# Swapping side chains on a minibinder for an HxlR-type protein

The surface this binder covered was largely helical. On one side, a short loop bearing a lysine and a tryptophan led into a helix rich in aromatic and aliphatic side chains. On the other, a helix near the C-terminus offered a mix of polar and hydrophobic groups. The target was an HTH HxlR-type domain-containing protein from Bacillales.

Target sequence: MIELKKADLSCPFTAAQKVLSGKWSFMIIFHLKDGPIRFNELLRKFDGLTHASLTKQLKQLESFQIIHREVYNQVPPKVEYSLTDLGKKLYPMINVLTEWGSEYIENCKIN

Starting binder, 87 residues: PSPALRAAARITRLRIIAAEAFYLALVLLLEKAEKEGDREWARELRRRKKATDDELDPLMDWLNKYYEQEAKEEAEEEANGGGSENN

This is the structural model for those sequences.
Amino acid sequence: MIELKKADLSCPFTAAQKVLSGKWSFMIIFHLKDGPIRFNELLRKFDGLTHASLTKQLKQLESFQIIHREVYNQVPPKVEYSLTDLGKKLYPMINVLTEWGSEYIENCKIN
Amino acid sequence: PSPALRAAARITRLRIIAAEAFYLALVLLLEKAEKEGDREWARELRRRKKATDDELDPLMDWLNKYYEQEAKEEAEEEANGGGSENN
């Protein structure tokens, strides 16, 4: 699990890189953009990703304070994930990069 | 870790970030191609999506080993240098 250390917090470039370089970080943040989502709904956005792998990545983003995990007391328990205020500030950067990349790929389409 | 290893880690994180952005773009383009029924383009996008995922694995493996070594060196410094464990 990637951790932010005290030395990392004194260097904004390293801190940003560690937060953004987790596997599936872009996919997770993108799919949380519209509000809370349950684990299984989020998992369905990925092809063949295991419960264990998604759980690991979600815990990492939670430890970075990018996402929030909420547990509702009901039967069965409901667990939802959402972006924190800090995570919401990351989404515009991801969106701009992804939109530009999509336009680039379309302009370079083989046919 | 050495300055050379820290530089390699920085480069590796940037490569992962770029690949993750590319992967997301491919996912969105694939959804569009499937809605439009463009089977040939969708097949190509699936190929590219898989290739990008395959590229990510060794980058993540290298970076995880780097972080394991970093934590090991910190633990050794605390054991040898008398680093405080108070609090």
């Amino acid at each position: 699990m990637i951790e932010l250390k005290k030395a990392d917090l004194s260097c904004p470039f390293t801190a940003a890189q560690k937060v953004l370089s987790g596997k599936w970080s872009f996919m997770i943040i993108f799919h949380l953009k519209d509000g809370p989502i349950r684990f299984n709904e989020l998992l369905r956005k990925f092809d063949g990703l295991t419960h264990a792998s998604l759980t690991k990545q979600l815990k990492q983003l939670e430890s970075f304070q990018i996402i929030h995990r909420e547990v509702y007391n009901q039967v069965p328990p409901k667990v939802e994930y959402s972006l924190t205020d800090l995570g919401k500030k990351l989404y515009p950067m991801i969106n701009v990069l992804t939109e530009w990349g999509s336009e680039y790929i379309e302009n370079c389409k083989i046919n | 870790p050495s300055p050379a290893l820290r530089a390699a880690a920085r480069i590796t994180r940037l490569r992962i970030i770029a690949a993750e952005a590319f992967y997301l773009a491919l996912v969105l383009l694939l959804e569009k191609a499937e809605k439009e029924g463009d089977r040939e383009w969708a097949r190509e996008l699936r190929r590219r999506k898989k290739a990008t995922d395959d590229e990510l694995d060794p980058l993540m493996d290298w970076l995880n080993k780097y972080y394991e070594q970093e934590a090991k060196e910190e633990a050794e410094e605390e054991a040898n240098g008398g680093g405080s464990e108070n609090n």

Every structure and binding outcome here was computed, and nothing was measured. The binder's first helix lay across the target, with its second helix alongside. Each trial was built on, and compared with, the best design so far, called the incumbent.

## Trial 1: Y23N and L29N

Binder Tyr23 rested against the target's Trp24 and Met27, while binder Leu29 met its Ser102, Ile105 and Glu106. With both swapped for asparagine, predicted binding was far weaker than the incumbent's.

Asn23 only grazed target Trp24. Asn29 hydrogen-bonded to target Ser102 but left the other two neighbours, and salt bridges to target Lys23 and Asp47 disappeared. Lost hydrophobic contact was the likely cost, though the swaps could not be judged separately.

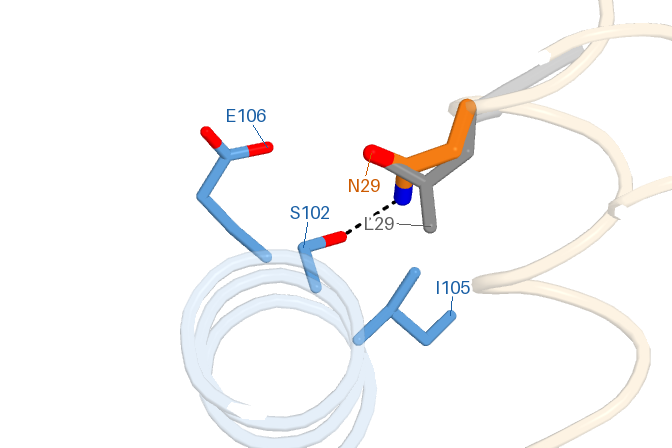
L29N beside target Ser102, Ile105 and Glu106, with the old side chain gray, the new one orange and target residues blue. In every panel, a dashed line is a polar contact in that particular model; the discussion ignores those that don't recur across predictions.

## Trial 2: E20Q and L28R

Binder Glu20 touched target Lys23 and Phe26 and hydrogen-bonded to the backbone of Trp24. Binder Leu28 leaned on target Phe30. The computed verdict on the pair was beneficial, and it became the incumbent.

Gln20 hydrogen-bonded to the target backbone at Leu20, Gly22, Ser25 and Phe26. An amide can donate as well as accept hydrogen bonds, which probably suited this loop better than a carboxylate. Arg28 kept the Phe30 contact and added hydrogen bonds to target Asn95 and Thr98. Either swap, or both, could have supplied the gain.

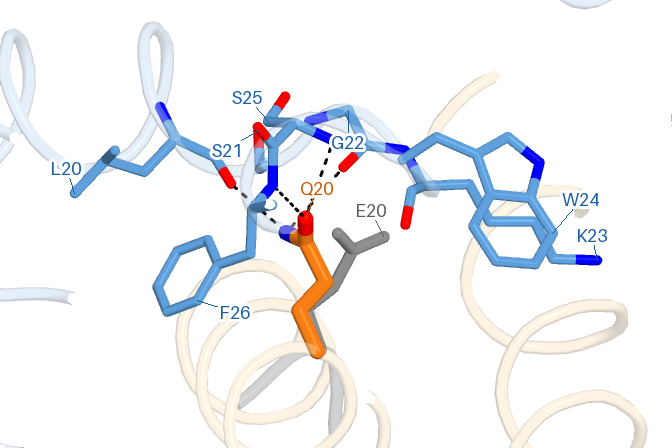
E20Q with target residues Leu20 through Phe26.

## Trial 3: N86E

Binder Asn86, in the tail, had no lasting contact with the target. Modelled binding after N86E remained comparable. The glutamate also found no partner, and the swap was not kept.

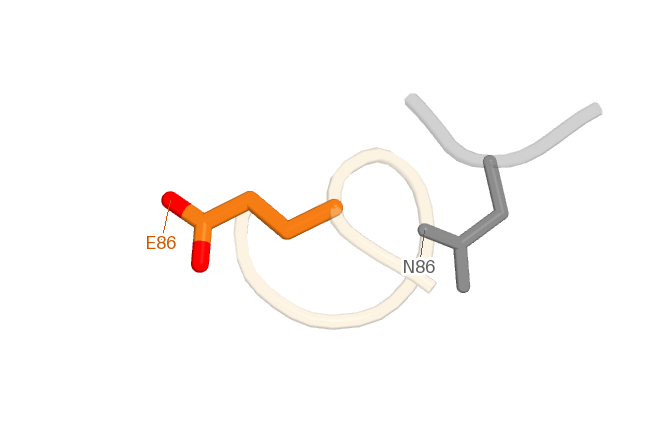
N86E, with the old binder laid onto the new pose and no target residue near enough to draw.

## Trial 4: E40K

Binder Glu40 sat in the second helix, off the interface. With E40K, the incumbent was predicted to be matched. Lys40 stayed clear of the target too, which probably explained why reversing the charge mattered so little. Glu40 remained.

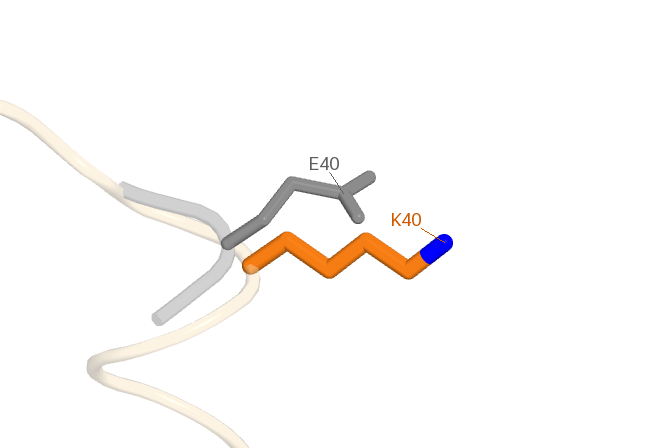
E40K, with no target residue in drawing range.

## Trial 5: D54A

Binder Asp54, further along that helix, also lacked a regular target partner. Predicted binding strength for D54A seemed level with the incumbent's. The alanine added no contact and was not adopted here.

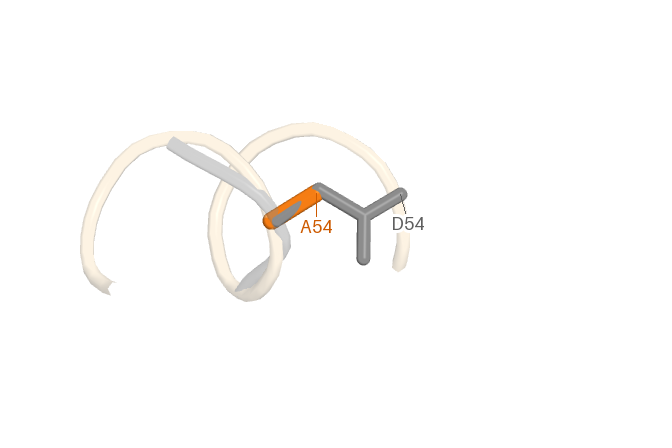
D54A, too far from the target for any of its residues to appear.

## Trial 6: Q20W

Binder Gln20 hydrogen-bonded to the backbone in and around the target's Gly22 loop. The modelled effect of tryptophan there was severely detrimental.

No reliable placement of the binder emerged, so there were no new contacts to read. The indole was probably too bulky and unable to reproduce the amide's bonding. Gln20 stayed.

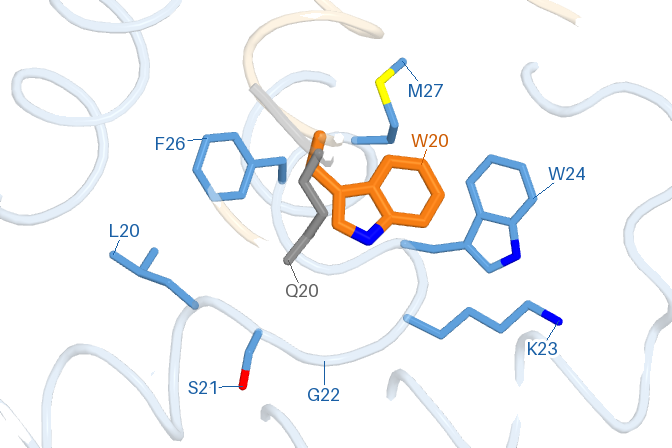
Q20W with target Leu20 through Trp24, Phe26 and Met27.

## Trial 7: R48Y and M60Q

In the binder's second helix, Arg48 brushed target Ile105 and Ile110, and Met60 lay against target Lys23. After both swaps, predicted binding deteriorated, and the pair was dropped.

Tyr48 had no persistent contact, while Gln60 traded methionine's packing for a hydrogen bond to the Lys23 backbone. A nonpolar neighbour may have served the lysine's aliphatic stem better, but R48Y could also have been responsible.

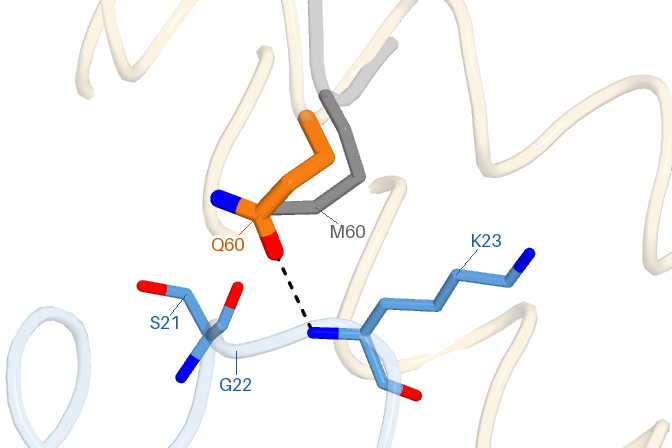
M60Q beside target Ser21, Gly22 and Lys23.

## Trial 8: R28Q, M60Q and Y67L

Binder Arg28 engaged target Phe30, Asn95 and Thr98. Binder Met60 touched target Lys23, and binder Tyr67 met target Ile2 and Lys18. Against this triple swap, the incumbent was expected to remain the better binder.

Gln28 retained Phe30 but lost arginine's hydrogen bonds, and Leu67 fell out of contact. Gln60 both touched Lys23 and bonded to its backbone. Binder Arg13 also lost its hydrogen bond to target Gln17 and sat near the like-charged Lys18. Shorter side chains at 28 and 67 plausibly hurt, though neither was isolated.

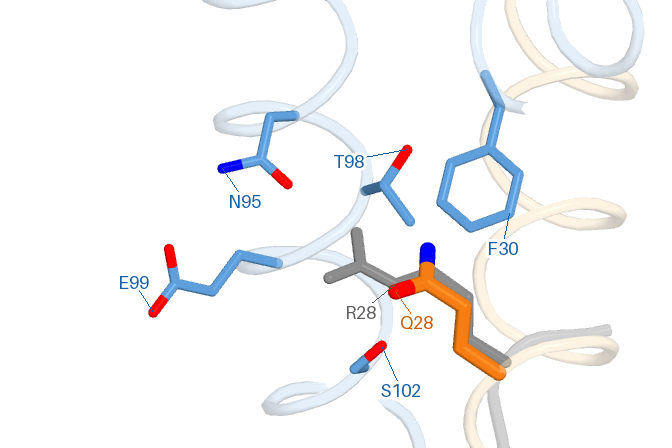
R28Q among target Phe30, Asn95, Thr98, Glu99 and Ser102.

## Trial 9: F22T

Binder Phe22, in the first helix, rested on target Ile105. Computed binding strength with threonine seemed on a par with the incumbent's.

Thr22 hardly reached Ile105, suggesting that the ring's contact was dispensable, perhaps because binder Leu29 and Trp41 also covered that isoleucine. Phe22 was retained.

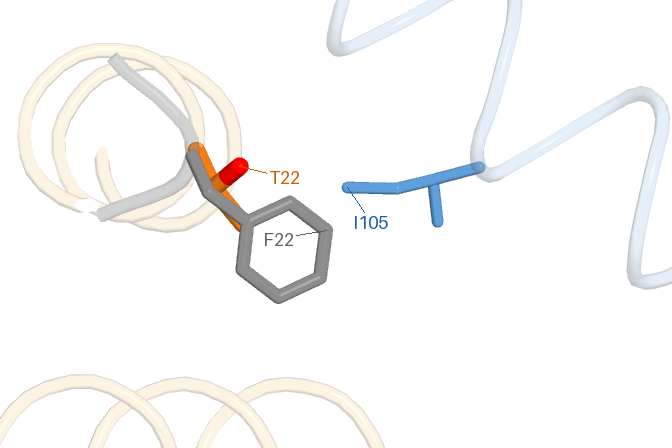
F22T next to target Ile105.

## Trial 10: L29V, D54A and E74P

Binder Leu29 contacted target Ser102, Ile105 and Glu106, and binder Asp54 was off the interface. Glu74, in the binder's third helix, formed a salt bridge with target Lys5. The combination was predicted to be beneficial, and all three swaps entered the incumbent.

Val29 kept the same neighbours with a smaller side chain, while Ala54 and Pro74 stood apart from the target. Binder Arg28 gained packing against target Thr98 and a hydrogen bond to the Asn95 backbone, so valine may have let the helix settle more snugly. D54A had been neutral alone, but no single swap could be credited.

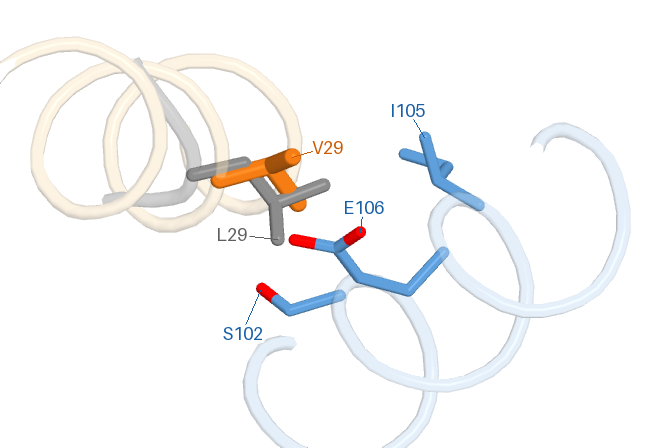
L29V facing target Ser102, Ile105 and Glu106.

## Trial 11: Y23N

Binder Tyr23 still lay against target Trp24 and Met27. After Y23N alone, modelled binding deteriorated sharply, and the tyrosine stayed.

Asn23 made only glancing contact with Met27. As in trial 1, the salt bridges from binder Lys49 to target Asp47 and from binder Asp53 to target Lys23 vanished. The ring apparently both covered a hydrophobic patch and helped hold the second helix in position.

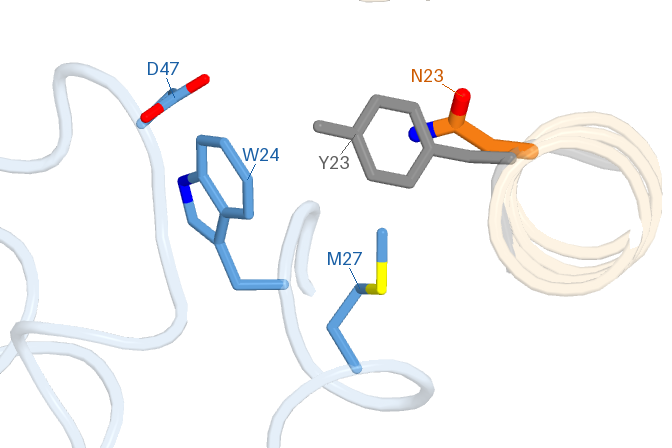
Y23N with target Trp24, Met27 and Asp47.

## Trial 12: A25V

Binder Ala25 nestled against target Thr98 and Gly101, its backbone hydrogen-bonded to Ser102. With valine there, the incumbent was predicted to remain the stronger binder.

Val25 reached target Ile105 but lost the backbone bond. Binder Phe22 and Leu26 came off Ile105, and binder Ala21 left target Leu97. Despite a new hydrogen bond from binder Trp41 to target Glu106, the branched side chain probably wedged the helices apart.

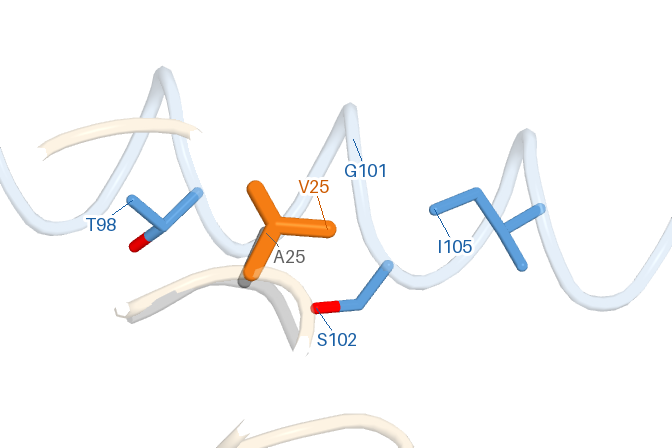
A25V opposite target Thr98, Gly101, Ser102 and Ile105.

## Trial 13: Q20N

Binder Gln20 bonded to the target backbone at Leu20, Gly22, Ser25 and Phe26. Predicted binding strength for the shorter asparagine seemed level with the incumbent's, so glutamine stayed.

Asn20 kept the bonds to Leu20 and Gly22 and still touched Phe26, but lost the rest. Having a modestly sized amide here apparently mattered more than completing every bond.

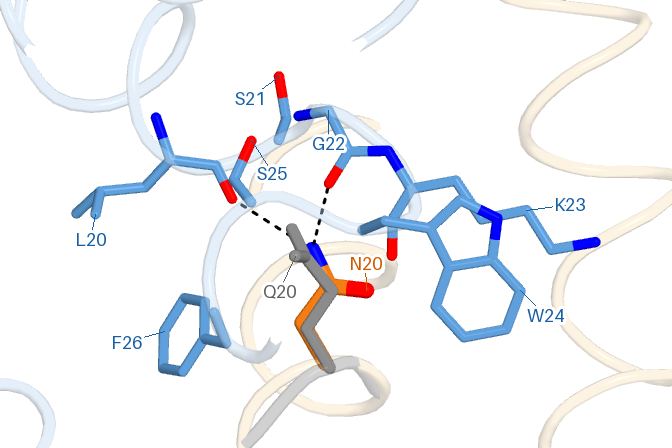
Q20N alongside target Leu20 through Phe26.

## Trial 14: A25V and E70Y

Binder Ala25 sat against target Thr98, Gly101 and Ser102, while binder Glu70 formed salt bridges with target Lys5 and Lys18. The computed verdict on these swaps was detrimental, and neither was kept.

Val25 disturbed the same neighbours as before, and Tyr70 gave up the bridges, merely skimming Lys5. Since A25V was unfavourable alone, the contribution of E70Y remained unclear.

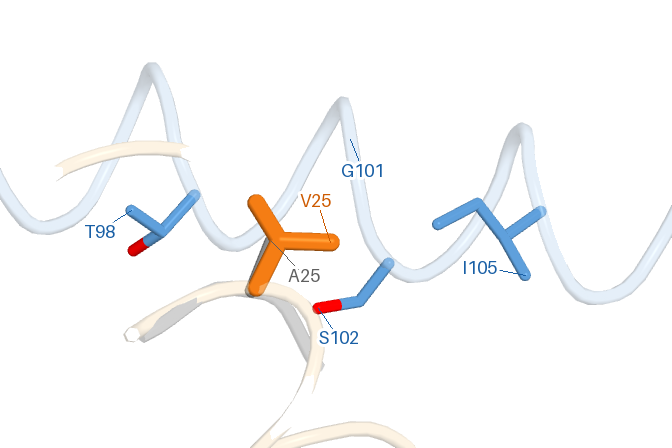
A25V near target Thr98, Gly101, Ser102 and Ile105.

## Trial 15: Q20L, M60G and Y67L

Binder Gln20 and Met60 both touched target Lys23, with the glutamine also bonding to nearby backbone. Binder Tyr67 met target Ile2 and Lys18. After the three swaps, predicted binding deteriorated greatly, and the incumbent stood.

The complex could not be modelled with confidence. Leucine's side chain cannot hydrogen-bond, glycine removes packing and tends to loosen helices, and Y67L removes a ring. Any of these could have contributed.

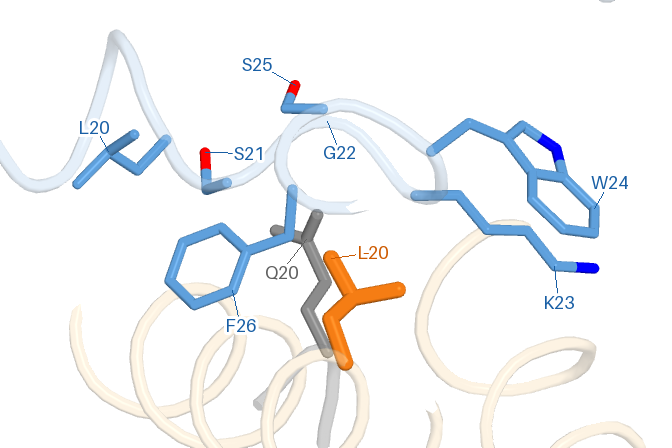
Q20L with the target stretch from Leu20 to Phe26.

## Trial 16: P58V

Binder Pro58 lay within the second helix, without sustained target contact. With P58V, the incumbent was predicted to be outperformed, and the swap was kept.

Val58 did not engage the target either, and binder Ile17 lost contact with target Ser21, so the contacts did not explain the gain. Restoring the backbone NH that proline lacks may have steadied the helix.

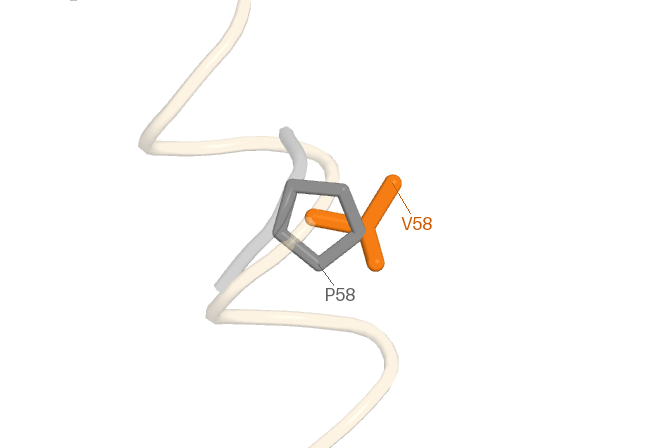
P58V, with no target residue close enough to show.

## The resulting design

The best design carried E20Q, L28R, L29V, D54A, P58V and E74P. It was predicted to bind far better than the starting binder, with a confidently modelled interface.

Final binder: PSPALRAAARITRLRIIAAQAFYLALVRVLEKAEKEGDREWARELRRRKKATDAELDVLMDWLNKYYEQEAKEPAEEEANGGGSENN

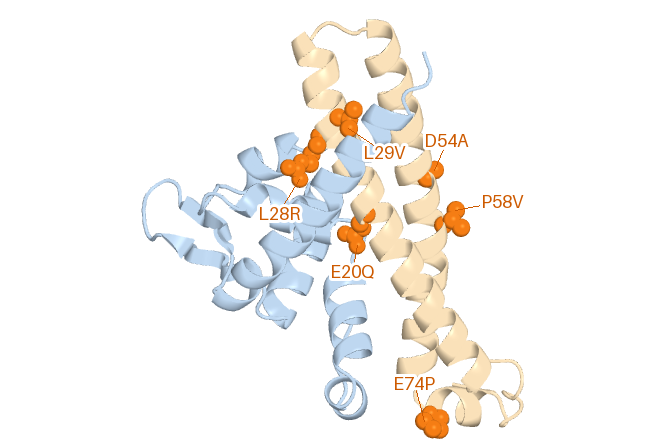
The final complex, with the target pale blue, the binder pale orange and side chains that differ from the start as orange spheres.

## What this target wants

The predictions favored a first helix anchored by an amide at binder position 20, glutamine or asparagine, bonding to the backbone around target Gly22. They also favored tyrosine at 23 over target Trp24 and Met27, and a small alanine at 25 opposite target Gly101. Evidence from combined swaps supported arginine at 28, reaching target Asn95 and Thr98, and a compact hydrophobe at 29 against target Ile105.

Binder Leu14, Ile17, Ala21 and Leu24 supplied further nonpolar contact, and Asp53 and Asp57 paired with target Lys23, though none was varied. In the second helix, the predictions preferred valine to proline at 58 and, more tentatively, retaining Met60 and Tyr67.

The swaps to avoid, on these predictions, were tryptophan and possibly leucine at 20, a small polar residue at 23 and added bulk at 25. Changing charge away from the interface, at 40, 54 or 86, made little computed difference on its own.